# Substitutions in a minibinder against ribosomal protein uL23

The target was large ribosomal subunit protein uL23 from Planctomycetota.

Target sequence: MEAIHVIRKPLLTEKGAAQAEHNRYVFEVDKRARKDEIKRAIQEIYGVRVVAVNTSIHQAGQRRTRWGIVPGKLTKKASVRLHEDDTIELF

Starting minibinder sequence: SRLMRLMQRMMTSMFEYYVEIYRLEKLAAQGDGAAAREVKRLKRAKRRQMALFKREIAEEANQ

All structures and binding effects described here were computed, not measured.

## 1. M14E+F15Y

M14E+F15Y was predicted to diminish binding relative to the starting design. Binder Met14 had packed on target Leu90. Glu14 kept that contact and hydrogen-bonded to the leucine's backbone, but put a negative charge beside target Glu89. Binder Phe15 had rested against target Ile7, Arg8, Lys9, Pro10 and Tyr46, whereas Tyr15 gained a hydrogen bond to the Ile7 backbone and lost the packing on Arg8 and Lys9. Charge repulsion, a poorer ring fit or both may have outweighed the new bonds.

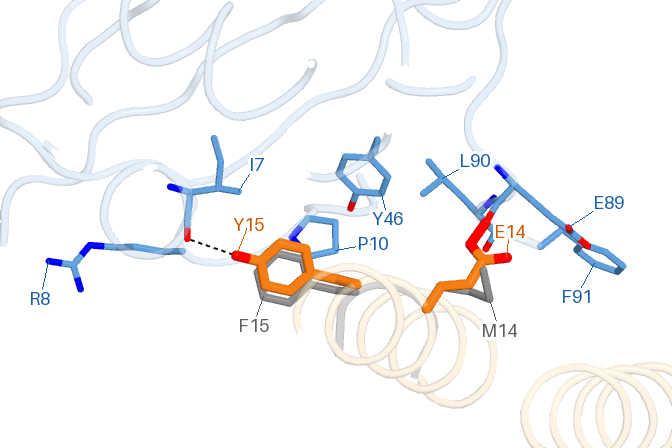
M14E+F15Y, with old side chains in gray, new ones in orange, and target residues including Ile7, Tyr46, Glu89 and Leu90 in blue. Here and below, any dashes link polar atoms that lie close in one sampled model; a bond that most other predictions lack is treated as absent in the text.

## 2. F15V

F15V sharply diminished predicted binding. The mutant could not be placed reliably on the target, so its contacts were unknown. Valine is hydrophobic but short and branched, and it probably could not cover the surface that the binder's Phe15 ring had spanned, from target Ile7 through Pro10 and across to Tyr46.

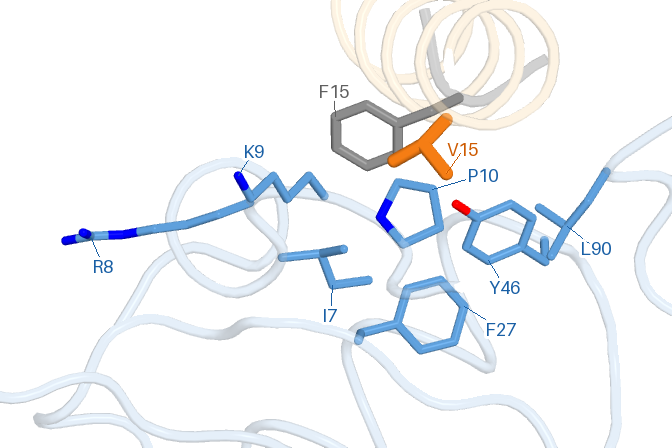
F15V with target residues including Ile7, Arg8, Lys9, Pro10 and Tyr46.

## 3. K54F

K54F left predicted binding about the same, and the starting design remained the running best. Lys54, in the binder's second helix, had lain against target Leu90, and Phe54 did likewise. A larger hydrophobic group apparently added little to what the lysine's carbon chain already supplied.

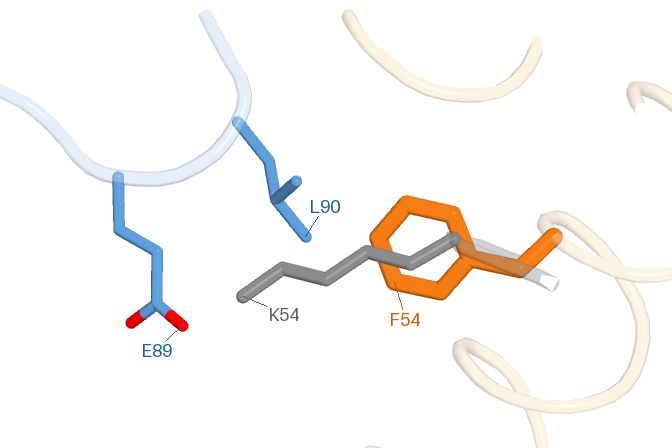
K54F with target Glu89 and Leu90.

## 4. V19L+Y22R

Together, V19L+Y22R were predicted to diminish binding. Binder Val19 had only grazed target Ile4 and Ile45, while Leu19 packed on Ile4, and binder Phe15 picked up Ile45. Binder Tyr22 had packed on target Ile4, Glu44 and Ile45 and hydrogen-bonded to Glu44; Arg22 traded all this for salt bridges with target Glu2 and Glu44. Exposed charge pairs may have been a poor replacement for ring packing, although neither substitution was tested alone.

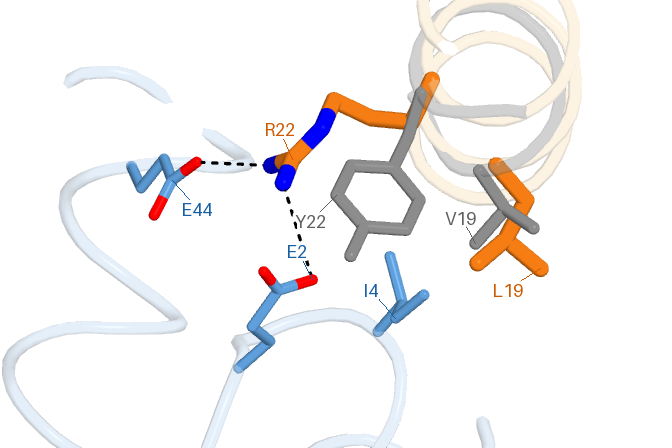
V19L+Y22R with target Glu2, Ile4 and Glu44, the old binder superimposed on the new pose.

## 5. V19W

V19W was predicted to diminish binding greatly. No dependable complex emerged to show where the tryptophan went. Binder Val19 had made only light contact with target Ile4 and Ile45, but light contact need not mean spare room, and the bulky indole may not have fitted.

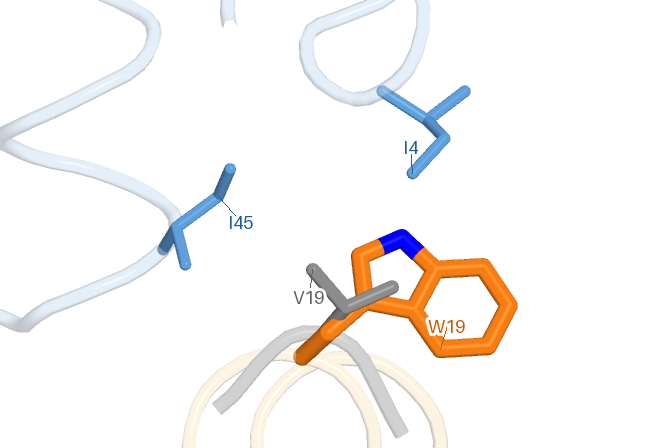
V19W with target Ile4 and Ile45.

## 6. K54R

With K54R, computed binding was essentially unchanged, and the substitution was not kept. Binder Arg54 retained the positive charge but made no persistent contact with the target, losing the lysine's packing on target Leu90. Taken with K54F, this suggested that the contact contributed little.

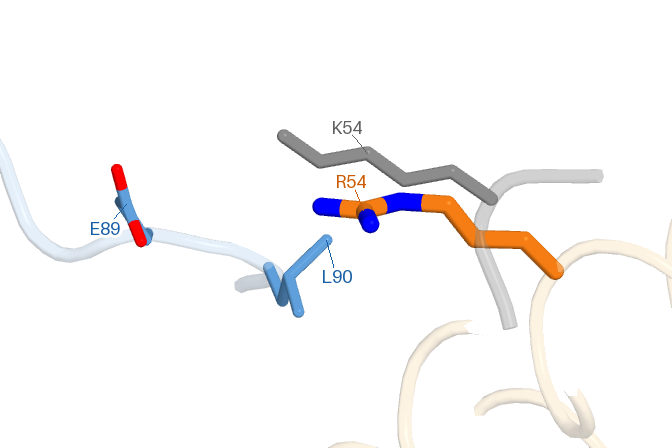
K54R with target Glu89 and Leu90.

## 7. K26R

K26R made no appreciable difference to predicted binding and was not carried forward. Binder Lys26 had formed a salt bridge with target Glu2, and Arg26 preserved it. Either positive side chain seemed an adequate partner for that carboxylate.

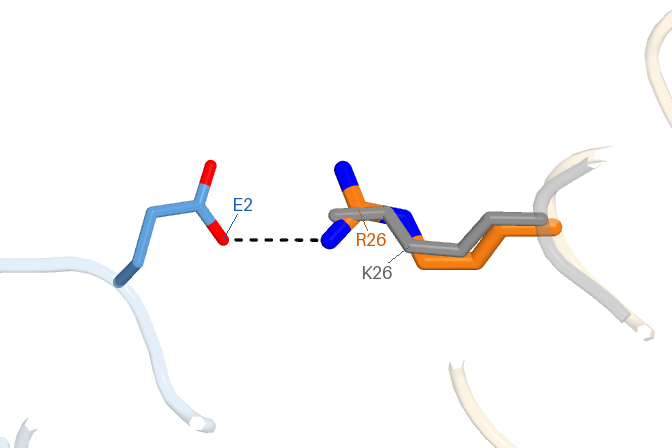
K26R with target Glu2.

## 8. F15R+Y18F

Predicted binding was severely diminished by F15R+Y18F, and the binder's placement became uncertain. Binder Phe15 and Tyr18 had both leaned on target Tyr46. Arginine brought a charge where a nonpolar ring had packed, while phenylalanine at position 18 removed only a hydroxyl. The first looked more disruptive, but the pair did not separate their effects.

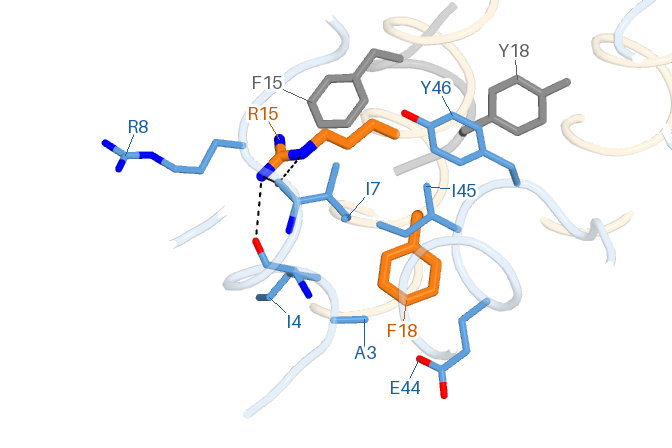
F15R+Y18F with target residues including Ile7, Arg8, Ile45 and Tyr46.

## 9. M10Y+R23P

M10Y+R23P was predicted to diminish binding by a wide margin, and it gave no trustworthy bound structure. Beforehand, binder Met10 had packed on target Leu90, and binder Arg23 had just brushed target Ile4. Proline lacks the backbone hydrogen that helical bonding needs, so it may have distorted the binder's first helix. Crowding by the new tyrosine was also possible.

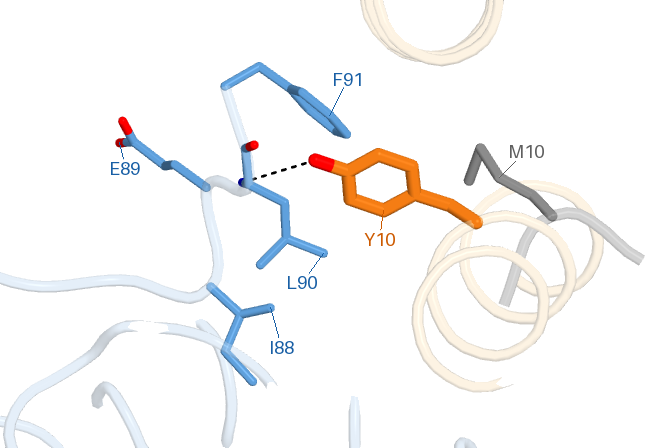
M10Y with target Ile88, Glu89, Leu90 and Phe91.

## 10. F15E

F15E strongly diminished computed binding, leaving the starting design as the running best. The mutant had no well-defined position on the target. Although target Arg8 and Lys9 are positive, binder Phe15 had engaged them through packing. Glutamate probably lost that broad contact and brought a charge that was costly to shield from water.

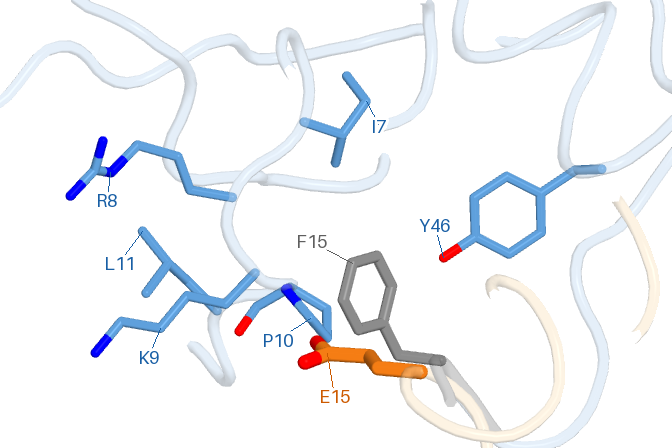
F15E, overlaid on the earlier design's pose, with target residues including Arg8, Lys9, Pro10 and Tyr46.

## 11. T12E

T12E was predicted to boost binding, and this mutant became the running best. Binder Thr12 had made no lasting target contact, whereas Glu12 lightly touched target Lys9 and Pro10. Attraction to the lysine was a plausible reason, since opposite charges can interact without tight packing, but such faint contacts could not establish it.

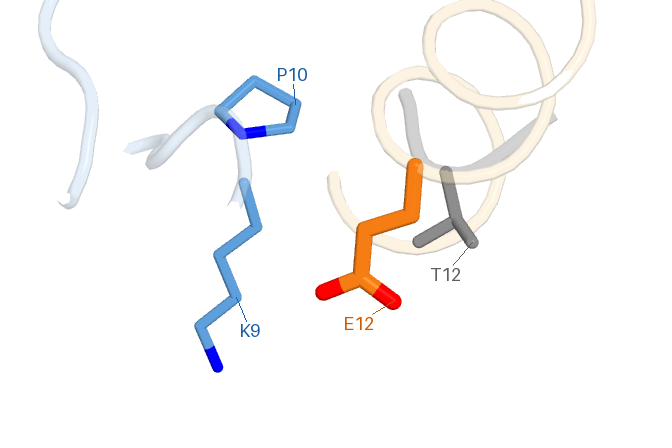
T12E with target Lys9 and Pro10.

## 12. E12Y

E12Y diminished predicted binding relative to the new running best. Binder Tyr12 packed on target Pro10, which the glutamate had only skimmed, but offered no charge to target Lys9. Binder Gln8 also lost its hydrogen bonds to the backbone of target Pro10 and Leu12 and packed on Leu12 instead, while binder Met7 lost its packing on that leucine. The added ring contact apparently did not repay these losses, and Glu12 stayed.

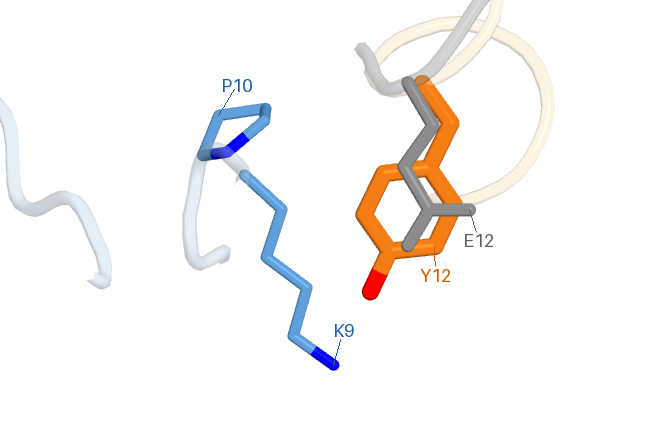
E12Y with target Lys9 and Pro10.

## 13. F15I+M50R

The F15I+M50R mutant showed greatly diminished binding in the predictions. Binder Ile15 kept target Pro10 and Tyr46 and reached Leu90, but gave up Ile7, Arg8 and Lys9. Binder Met50 had packed on target Glu89 and Leu90; Arg50 packed on Glu89 and Phe91, with a salt bridge to the former and a hydrogen bond to the latter's backbone.

Elsewhere, binder Met7 moved from target Leu12 to Phe91, binder Met10 and Tyr18 gained target Phe91 and Ile88 respectively, and binder Tyr22 lost target Ala3. Removal of the Phe15 ring was a likely cause, given the earlier mutants, though Arg50 could have contributed.

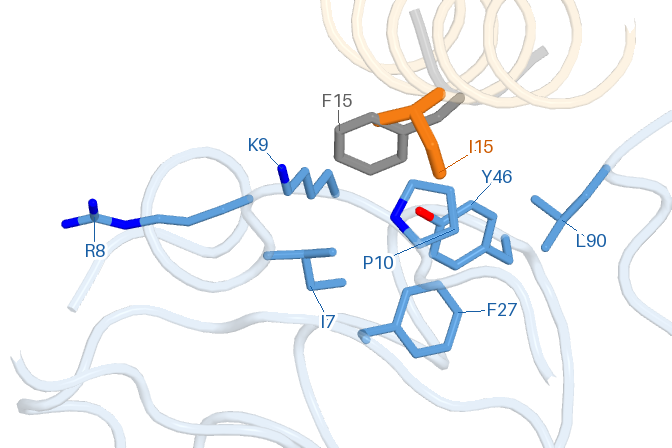
F15I with target residues including Ile7, Pro10, Tyr46 and Leu90.

## 14. V19G+Y22F

V19G+Y22F was expected from the computation to diminish binding steeply. No reliable arrangement of the two chains was found. In the running best, binder Tyr22 had packed on target Ala3, Ile4, Glu44 and Ile45, with binder Val19 at the fringe of the two isoleucines. Phenylalanine lacked the hydroxyl for hydrogen bonding to Glu44, and glycine tends to destabilize helices, so either could have been responsible.

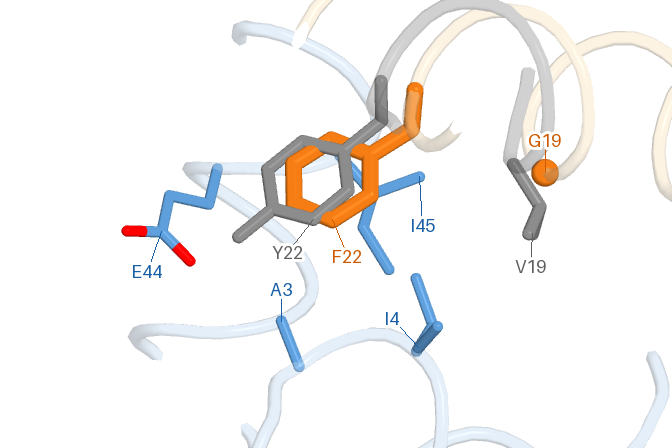
V19G+Y22F with target Ala3, Ile4, Glu44 and Ile45.

## 15. Y18N+Y22R

Y18N+Y22R diminished modelled binding heavily. Where binder Tyr18 had packed on target Tyr46, Asn18 scarcely reached it or target Glu89. Binder Arg22 packed on target Ile45 and Tyr46 and hydrogen-bonded to their backbone, but lacked the tyrosine's contacts with Ala3, Ile4 and Glu44.

Binder Met10 gained packing on target Phe91, as did binder Glu12 on target Lys9. However, binder Met14 and Met50 both came off target Leu90, and Met50 also left target Glu89. Removing both rings seemed to have unsettled the wider interface.

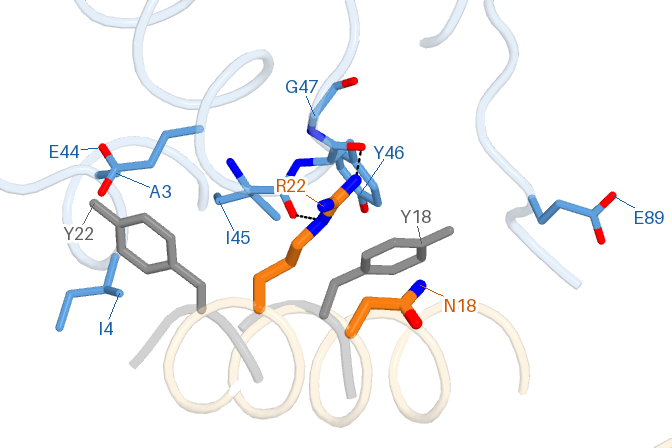
Y18N+Y22R with target residues including Ile4, Glu44, Ile45, Tyr46 and Glu89.

## 16. M10L+F53N

M10L+F53N boosted predicted binding, and both substitutions joined T12E in the running best. Binder Met10 and Phe53 had each been in only marginal contact with target Leu90. Leu10 lightly touched target Leu90 and Phe91, while Asn53 packed on Phe91. Binder Met7 also gained Phe91, binder Met50 switched to it from Leu90, and binder Glu12 packed on target Lys9. A closer fit around the target's terminal phenylalanine may explain the gain, but neither substitution could be credited separately.

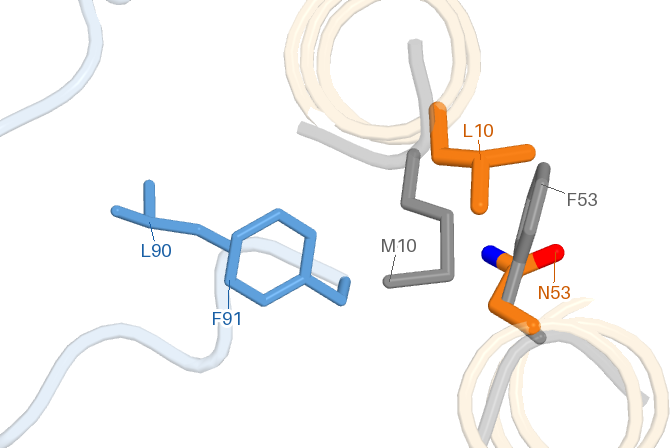
M10L+F53N with target Leu90 and Phe91.

## 17. Q8M

Q8M was predicted to diminish binding. Binder Gln8 had hydrogen-bonded to the backbone of target Pro10 and Leu12, whereas Met8 simply packed on Leu12. Binder Tyr22 gained target Glu2, but binder Glu12 and Met50 lost their packing on target Lys9 and Phe91 respectively. Methionine is close to glutamine in size, which pointed to the missing amide as the likely problem.

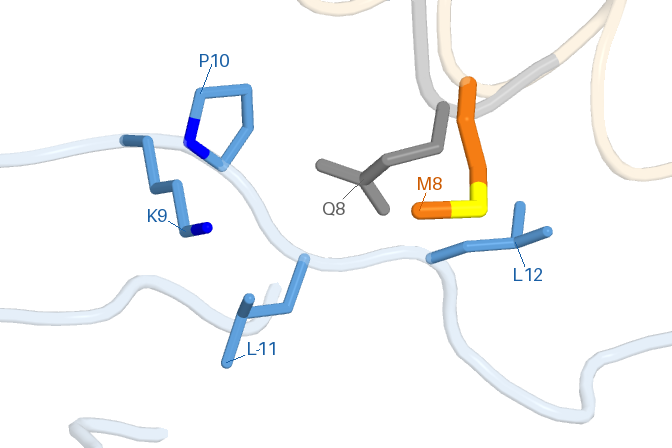
Q8M with target Lys9, Pro10, Leu11 and Leu12.

## 18. Q8I

Q8I also diminished computed binding, so binder Gln8 was retained. Ile8 replaced the backbone hydrogen bonds with packing on target Leu12. The packing changes seen elsewhere with Q8M recurred, and binder Tyr22 additionally lost its hydrogen bond to target Glu44. That two differently shaped hydrophobic residues fell short suggested that this stretch of target backbone needed a polar partner.

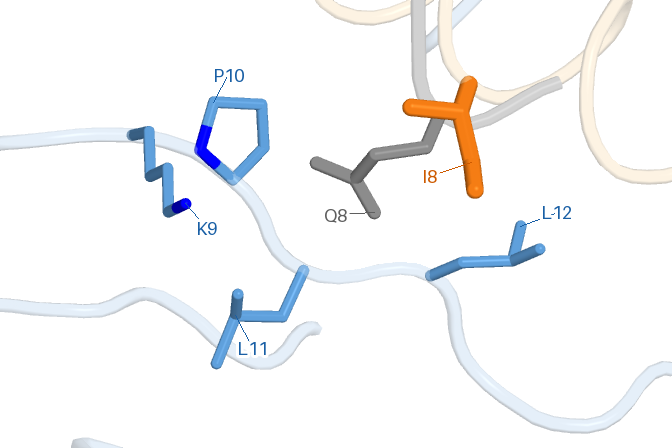
Q8I with target Lys9, Pro10, Leu11 and Leu12.

## 19. V39A

V39A was predicted to boost binding and was carried forward. Neither valine nor alanine at this position in the binder's second helix made sustained contact with the target, so the contacts did not explain the result. Alanine favors helices more than valine does, which made an indirect effect on the fold one possibility.

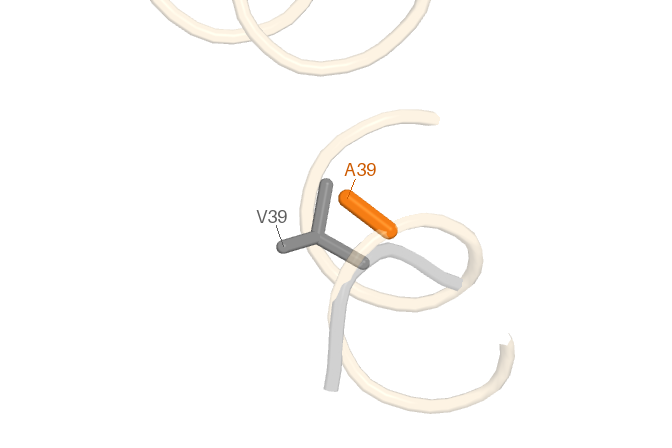
V39A, with no target residue near enough to be drawn.

## The overall best design

The best design carried M10L+T12E+V39A+F53N and was predicted to bind far better than the starting design.

Final sequence: SRLMRLMQRLMESMFEYYVEIYRLEKLAAQGDGAAAREAKRLKRAKRRQMALNKREIAEEANQ

Its first helix made most of the modelled interface, from binder Met4 against target Leu12 and Glu14 to binder Lys26 paired with target Glu2. Binder Glu12 formed a salt bridge with target Lys9, and binder Tyr18 hydrogen-bonded to the backbone of target Glu89. From the second helix, binder Met50, Asn53 and Ile57 gathered around target Phe91.

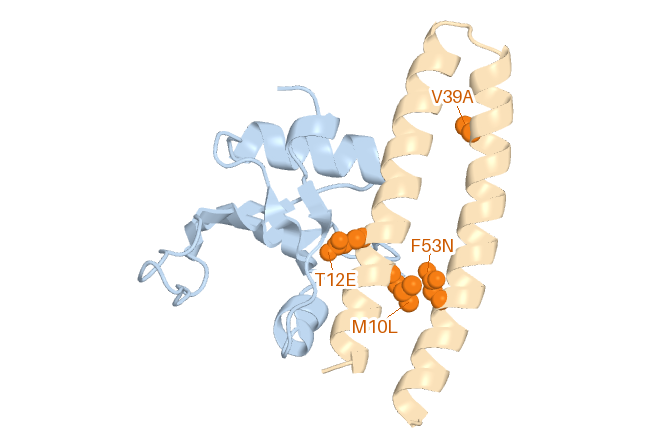
The whole final complex, with the target in pale blue, the binder in pale orange and side chains that differ from the start as orange spheres.

## What this target wants from a binder

The predictions favored an aromatic face on the binder's first helix. The clearest case was Phe15, lying across target Ile7 through Pro10 and Tyr46: every mutant that replaced it fared worse. Binder Tyr18 on target Tyr46 and binder Tyr22 on target Ile4, Glu44 and Ile45 also appeared worth keeping, though they were changed only in double mutants.

Among polar residues, the predictions favored binder Gln8 for hydrogen bonding to the target backbone and binder Glu12 beside target Lys9. Lysine and arginine served about equally at binder position 26, opposite target Glu2.

In the favored design, binder methionines 4, 7, 11 and 14 together covered the hydrophobic surface around target Leu12, Leu90 and Phe91, although their individual importance was not tested. Binder Leu10 and Asn53 were favored as a pair near target Phe91, as was binder Ala39 away from the interface, while position 54 mattered little.

The predictions argued against small or charged residues at binder position 15, hydrophobic replacements at 8, tyrosine at 12 and tryptophan at 19. With less certainty, since these came in pairs, they also disfavored proline or glycine within the first helix and a negative charge beside target Glu89.